Side-chain substitutions in a minibinder against a NifU-like domain

A leucine on a β-strand of the target, a NifU-like domain protein from Desulfuromonadia, meets both helices of a 64-residue minibinder. All structures and outcomes here come from computation, not from measurement.

Target sequence: MAEIYSAKVWDHVRNPRNVGSLEDANVVVQAGDPTCGDAVLYFLRIEEDIVRDIKFLIKGCGAAIATSSVATELVMGKGLDEVMGLSDQIIAQALDGLPEEKMHCSNMAASALHAAVEQYRATVAGETKPL

Starting binder: HMSYYEQLAMMQMRFLRGLMRKLRRKIARSRKKAKKGSKRARRLMYRAIRHLKLKRNFYDILAQ

This is the structural model for those sequences.
Amino acid sequence: MAEIYSAKVWDHVRNPRNVGSLEDANVVVQAGDPTCGDAVLYFLRIEEDIVRDIKFLIKGCGAAIATSSVATELVMGKGLDEVMGLSDQIIAQALDGLPEEKMHCSNMAASALHAAVEQYRATVAGETKPL
Amino acid sequence: HMSYYEQLAMMQMRFLRGLMRKLRRKIARSRKKAKKGSKRARRLMYRAIRHLKLKRNFYDILAQ
């Protein structure tokens, strides 16, 4: 049965924002969903605890593309605590909803960005503490 | 005739190939400077190697 997507989902499928990579990324994270083979790769430049730039690459269905795309807009310019507050529900609401069977795509995007913040924080802590 | 999703995957694979070539050159340059004792070049080299592995892995995912 065909799933019904909002106009915002279709806009992001057809016009994904921030597809690409960053040469000056200081954080790169990958997340995947083994149940369907979706995968996202996020590149972030985080400076002074602010997301200054973000790009992504994606393998997945329309929902995976749209959730990964809108998540980049939700986190651009935000502080890291705001990024840690990003949820699958917030991503879905930014797309005017998702079918329940596609919520795992918004979870993949949110989880990837949480992991990016944690990787950044671990890297900064390691650089300021020798050994 | 390729679908939209296949076109997106191919575009991303071409993009990644270019990035990986640039990154390999960056690793080579950083390795030379790291051999001369630059700690900053050593840090840059290891970061670039990690990023190359992630990009290579994702290229392989897209090729599936």
């Amino acid at each position: 049965m065909a799933e019904i997507y909002s106009a915002k989902v279709w806009d992001h499928v057809r016009n994904p924002r921030n597809v690409g990579s960053l040469e000056d990324a200081n954080v790169v994270v990958q997340a995947g969903d083994p149940t369907c083979g979706d995968a996202v790769l996020y590149f972030l430049r985080i400076e002074e605890d602010i997301v200054r730039d973000i790009k992504f690459l994606i393998k997945g269905c329309g929902a995976a593309i749209a959730t990964s795309s809108v998540a980049t807009e939700l986190v651009m310019g935000k502080g890291l605590d705001e990024v840690m507050g990003l949820s699958d529900q917030i991503i879905a609401q930014a797309l005017d909803g998702l079918p329940e069977e596609k919520m795992h795509c918004s979870n993949m995007a949110a989880s990837a960005l949480h992991a990016a913040v944690e990787q950044y924080r671990a890297t900064v802590a390691g650089e300021t503490k020798p050994l | 005739h390729m679908s939209y999703y296949e076109q997106l995957a191919m575009m991303q694979m071409r993009f990644l190939r270019g990035l990986m070539r640039k990154l390999r050159r960056k690793i080579a340059r950083s390795r030379k400077k790291a051999k001369k004792g630059s700690k900053r070049a050593r840090r840059l080299m290891y970061r670039a190697i990690r990023h190359l592995k992630l990009k290579r892995n994702f290229y392989d995912i897209l090729a599936q």

That leucine is target Leu57. Each design makes substitutions in the parent, the best binder so far, and is compared with it.

What do N57Y and L62A do to recognition of the target? Binder Asn57 hydrogen-bonds to target Gln30, and Leu62 rests against target Lys59.

Result: Predicted recognition suffers badly. No reliable pose emerges, and neither substitution can be blamed alone.

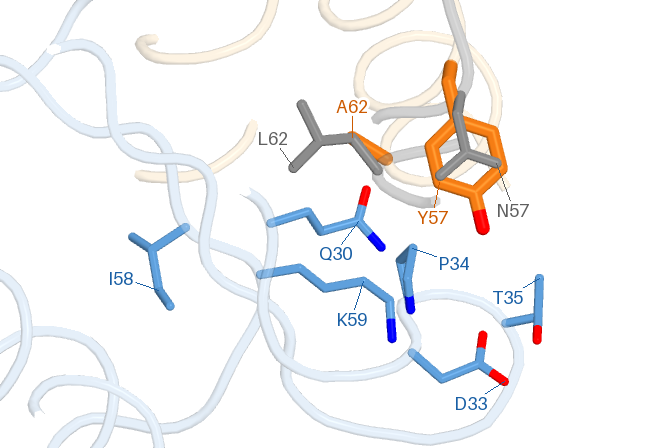
N57Y and L62A near target Gln30 and Lys59, with old side chains gray, new ones orange and target residues blue. Here and below, any dashes link polar atoms that lie close in one sampled model; a bond that most other predictions lack is treated as absent in the text.

Would K22A with L54F be a step backward? Lys22, on the binder's first helix, forms a salt bridge with target Glu23, and Leu54, on the second, touches target Val28.

Result: Yes, predicted binding worsens sharply. The binder's placement becomes uncertain, and either change could be responsible.

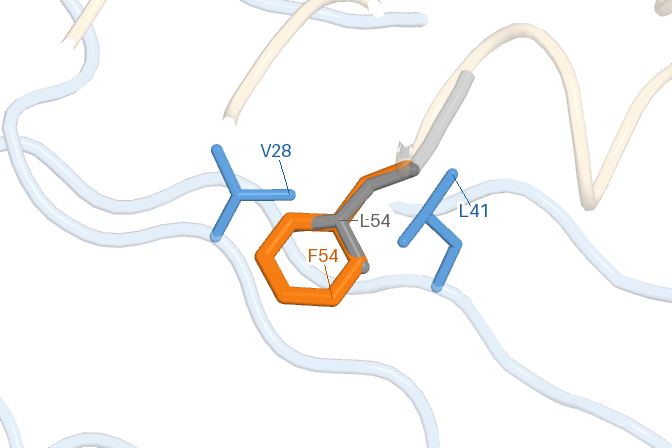
L54F beside target Val28 and Leu41.

Would Q12F make the complex more or less stable? Binder Gln12 lies against target Leu57 and hydrogen-bonds to the backbone of target Ile58.

Result: Far less stable in the prediction, with no dependable pose. A phenylalanine side chain cannot make that hydrogen bond and may also be too bulky.

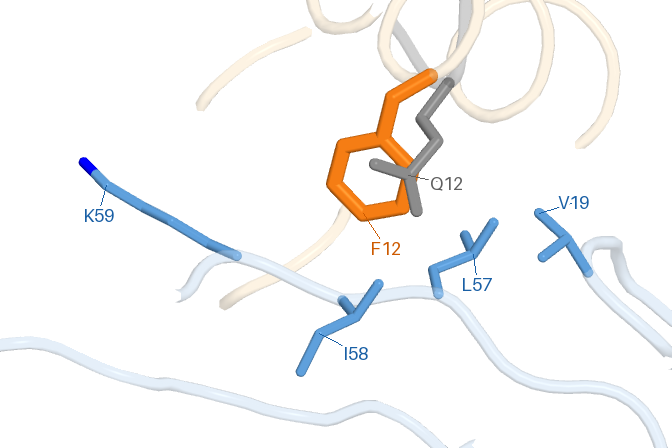
Q12F laid onto the parent's pose, near target Leu57 and Ile58.

Does the Y5N design bind more tightly than the parent, whose Tyr5 contacts target Gly62 and Ile65?

Result: No, predicted binding is essentially unchanged, and the parent stays. Asn5 hydrogen-bonds to the backbone of target Gly60 and touches Cys61, perhaps offsetting the lost ring and a hydrogen bond lost by binder Tyr4.

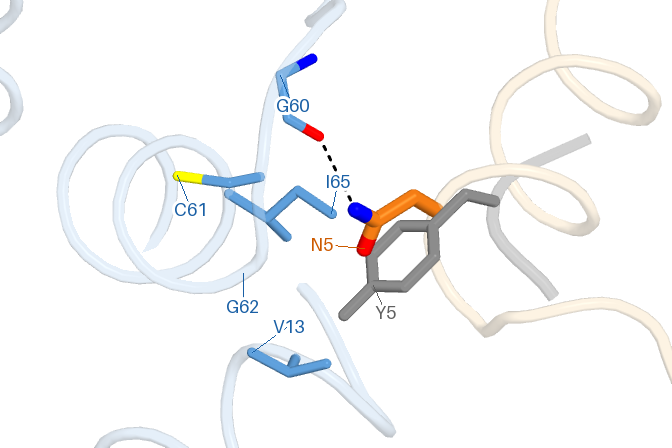
Y5N beside target Gly60, Cys61, Gly62 and Ile65.

After L8I and L62W, does the binder bind more or less avidly? Its Leu8 touches target Ile65, and its Leu62 touches target Lys59.

Result: Much less avidly, the model suggests. No trustworthy pose shows whether isoleucine's branching or tryptophan's bulk is at fault.

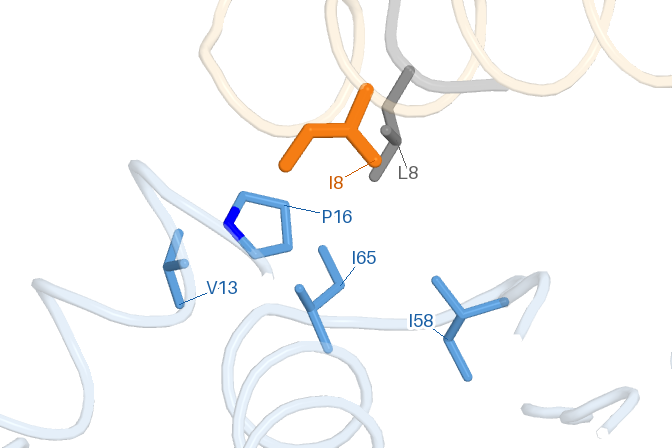
L8I among target Val13, Pro16, Ile58 and Ile65.

How does F58M affect recognition? Binder Phe58 nestles among target Gln30, Ala39, Val40, Leu41, Leu57 and Ile58.

Result: Predicted recognition suffers. Met58 keeps the other contacts but loses target Gln30 and Val40, so it probably covers this largely hydrophobic patch less fully in this parent.

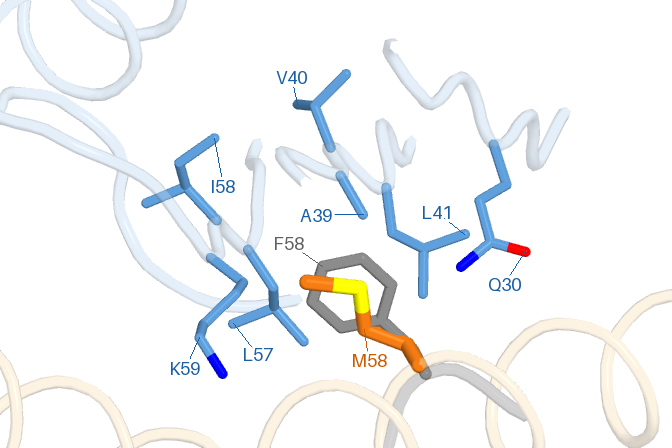
F58M against target Gln30, Ala39, Val40, Leu41 and Leu57.

Would Y4F be a step backward? Binder Tyr4, early in the first helix, leans on target Val13 and hydrogen-bonds to its backbone.

Result: Yes, computed binding worsens. Phe4 still touches Val13 but has no hydroxyl for the hydrogen bond, which is the likely cost. Binder Arg47 also loses contact with target Asn26.

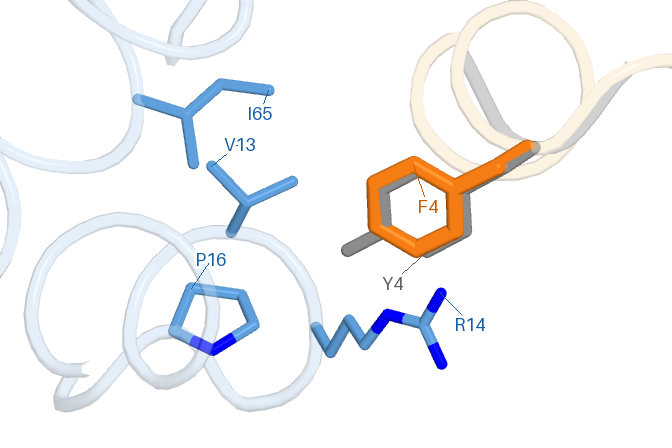
Y4F beside target Val13, Arg14, Pro16 and Ile65.

If F58I went into the binder, would the complex be more or less stable? It replaces the ring that covers target Ala39, Leu41, Leu57 and their neighbours.

Result: The modelled complex is far less stable, and the pose is unresolved. Short, β-branched isoleucine may lack the reach of phenylalanine or methionine.

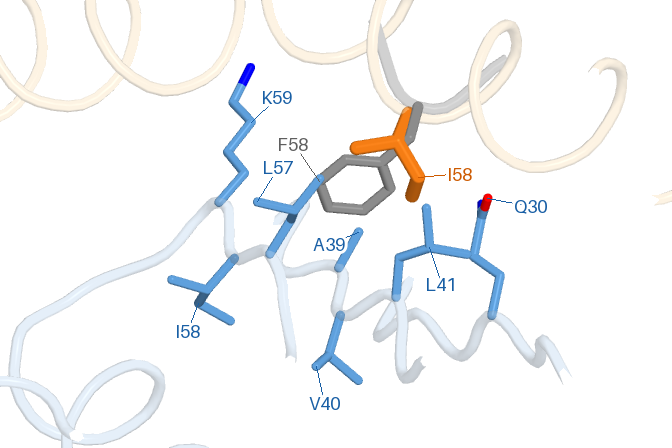
F58I laid onto the parent's pose, near target Ala39, Leu41 and Leu57.

Does the N57L design bind more tightly than the parent, whose Asn57 hydrogen-bonds to target Gln30?

Result: No, predicted binding is weaker. The new leucine only grazes target Gln30, which suggests that this amide is better served by a polar partner than by a hydrocarbon of similar size.

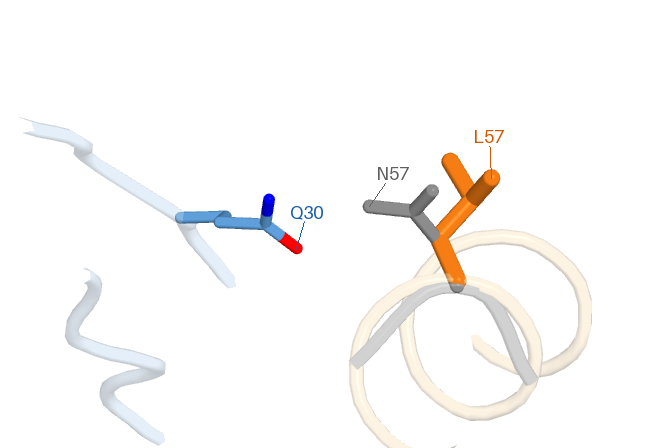
N57L beside target Gln30.

After L54F alone, does the binder bind more or less avidly? Its Leu54 rests on Val28, in a strand of the target.

Result: More avidly, by prediction, and this design becomes the parent. Phe54 reaches target Leu41 as well as Val28, probably burying more hydrophobic surface. Binder His51 and Lys55 gain hydrogen bonds to the backbone of target Ala25 and to target Ser21, respectively. The earlier loss with K22A and L54F therefore points to K22A, at least in that pairing.

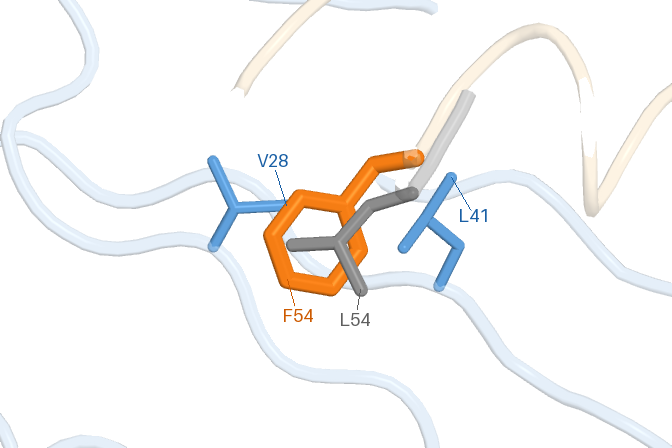
L54F beside target Val28 and Leu41.

What does Y4F do to recognition in this new parent? Binder Tyr4 still touches target Val13 and hydrogen-bonds to its backbone.

Result: Predicted recognition suffers badly, and the binder has no clear placement. Removing the hydroxyl is costly in both parents, so it plausibly helps anchor this end of the helix.

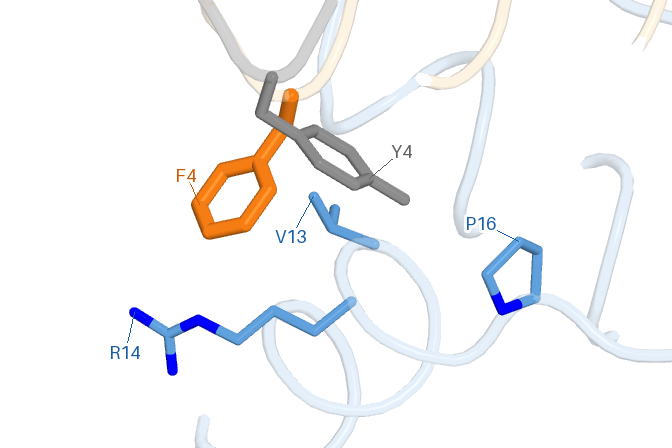
Y4F near target Val13, Arg14 and Pro16.

Would Q64D be a step backward? Gln64, the binder's last residue, lies beyond the second helix and only brushes target Lys59.

Result: Yes, modelled binding is far worse, with no reliable pose. So faint a contact does not explain so large a loss.

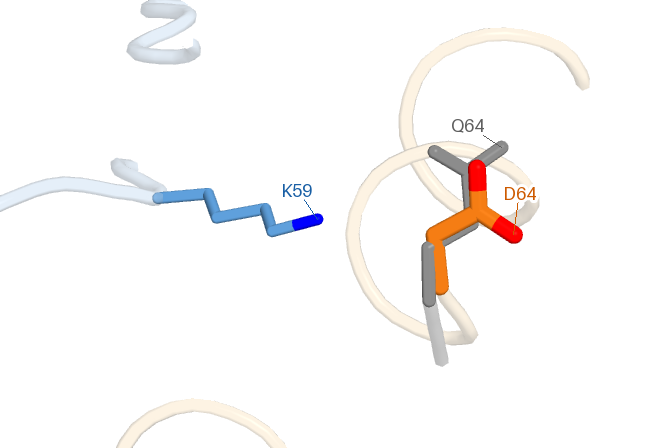
Q64D near target Lys59.

Would K55A with F58M make the complex more or less stable? Binder Lys55 hydrogen-bonds to target Ser21 and touches target Phe43, while binder Phe58 covers the patch around target Leu41 and Leu57.

Result: More stable in the prediction, and both substitutions are carried forward. Ala55 scarcely reaches target Leu41, and Met58 contacts target Ala39, Leu41, Leu57 and Ile58. On the first helix, Gln12 gains target Val19 and Leu19 gains target Phe43, while Phe15 loses target Ser21 and Leu57. F58M alone is unfavorable in the starting binder, so context seems to matter. Trimming Lys55 with Phe54 present may let the helices settle differently.

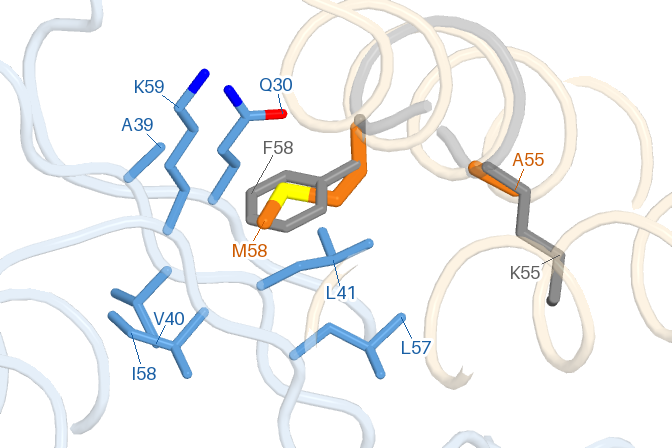
F58M and K55A near target Ala39, Leu41, Leu57 and Ile58.

Does the K39D design bind more tightly than the parent? Binder Lys39, on the second helix, has no lasting contact with the target.

Result: No, computed binding is essentially unchanged, and the parent stays. Asp39 makes no lasting contact either, which is probably why reversing the charge matters little.

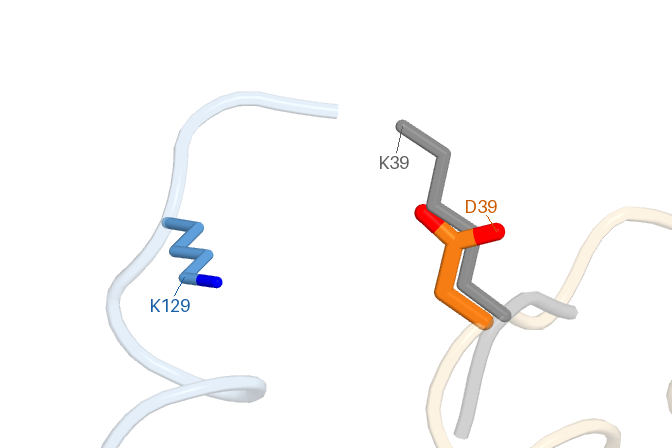
K39D with target Lys129.

After Y5N and H51W, does the binder bind more or less avidly? Its Tyr5 touches target Ile65, and its His51 lies against target Asn26 and Val28.

Result: Less avidly, the model suggests. Trp51 adds target Val27, but Asn5 hardly meets target Ile65. Binder Arg47 loses target Asn26, and binder Ile61 loses target Ala39 and its backbone hydrogen bond to target Lys59. The binder may have shifted, though the blame cannot be divided between the substitutions.

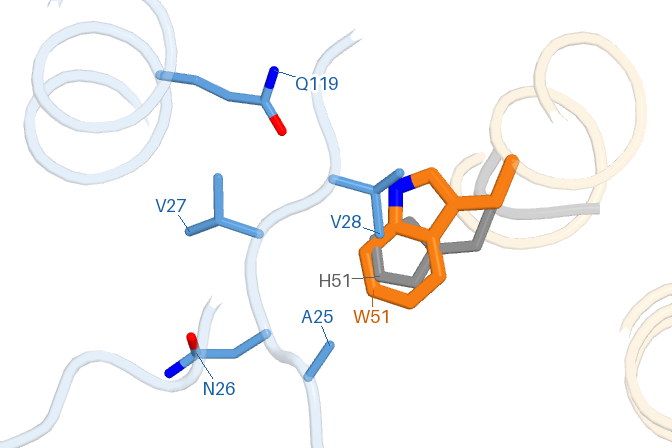
H51W beside target Asn26, Val27 and Val28.

How does F15E affect recognition? In this parent, binder Phe15 contacts only Gly20, in a loop of the target.

Result: Predicted recognition improves, and this design becomes the parent. Glu15 touches target Gly20 and Ser21 and hydrogen-bonds to both the backbone and side chain of Ser21. A carboxylate likely suits this polar loop better than an underused ring, even though binder Lys22 loses its salt bridge with target Glu23.

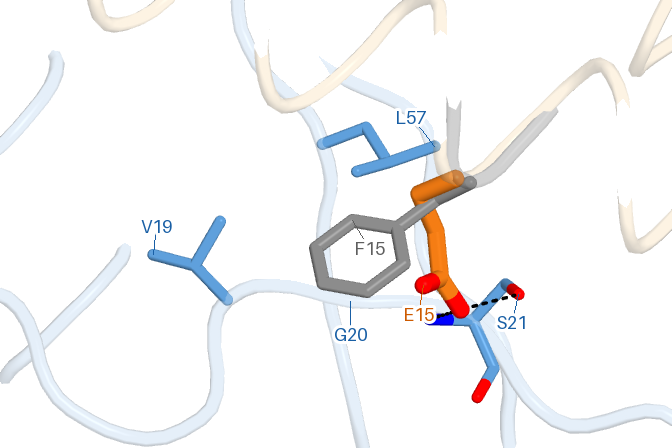
F15E beside target Val19, Gly20, Ser21 and Leu57.

Would F54W be a step backward? Binder Phe54 now lies against target Val28, Gln30 and Leu41.

Result: No, in predicted binding it is more like standing still, and Phe54 stays. Trp54 touches the same residues, so the larger ring appears to fit without adding anything useful.

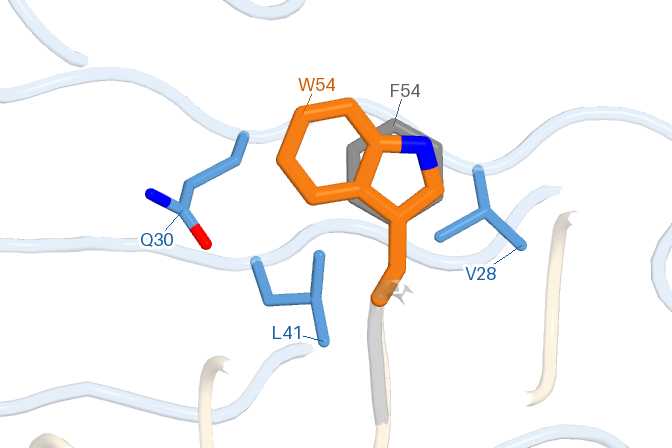
F54W against target Val28, Gln30 and Leu41.

Would I61V make the complex more or less stable? Binder Ile61 touches target Ala39 and Lys59, and its backbone hydrogen-bonds to that lysine.

Result: About equally stable in the model, so the parent is kept. Val61 loses target Ala39 but keeps both interactions with target Lys59, which may be the ones that matter here.

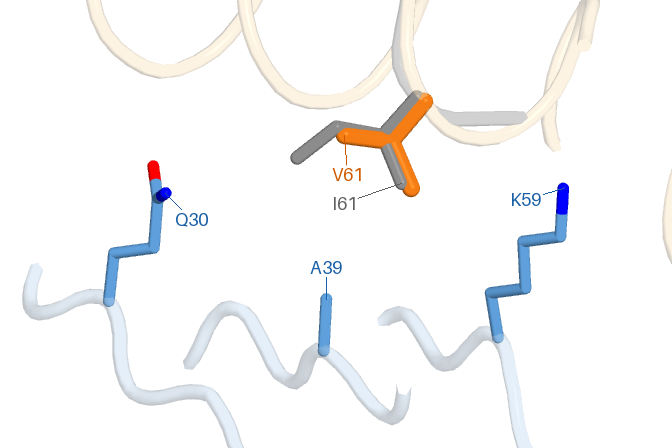
I61V near target Gln30, Ala39 and Lys59.

The best design carries F15E, L54F, K55A and F58M, and is predicted to bind far better than the starting binder.

Final binder: HMSYYEQLAMMQMRELRGLMRKLRRKIARSRKKAKKGSKRARRLMYRAIRHLKFARNMYDILAQ

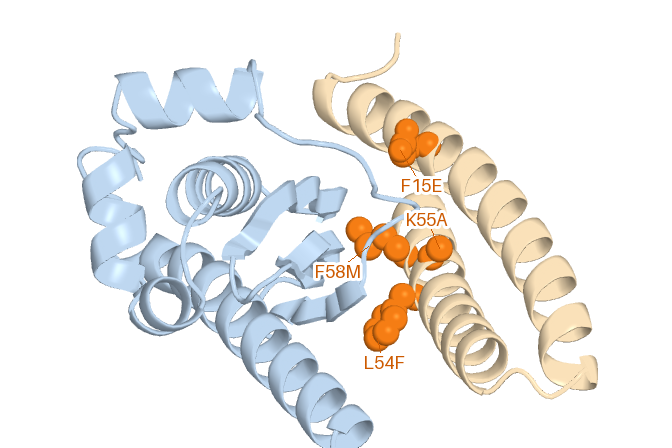
The whole final complex, with the target pale blue, the binder pale orange and side chains that differ from the start as orange spheres.

The predictions favor a binder that lays hydrophobic side chains across the target's strands at Val28, Ala39, Leu41 and Leu57. Binder position 54 does best with an aromatic ring. Position 58 takes phenylalanine, or methionine when accompanied by Phe54 and Ala55, and position 61 accepts isoleucine or valine.

Around that core, the predictions favor hydrogen-bonding side chains: binder Tyr4 to the backbone of target Val13, Gln12 to the backbone of target Ile58, Glu15 to target Ser21, and Asn57 to target Gln30. They disfavor the nonpolar replacements tried at binder positions 4, 12 and 57, isoleucine at 58, aspartate at 64, and probably alanine in place of the Lys22 that faces target Glu23.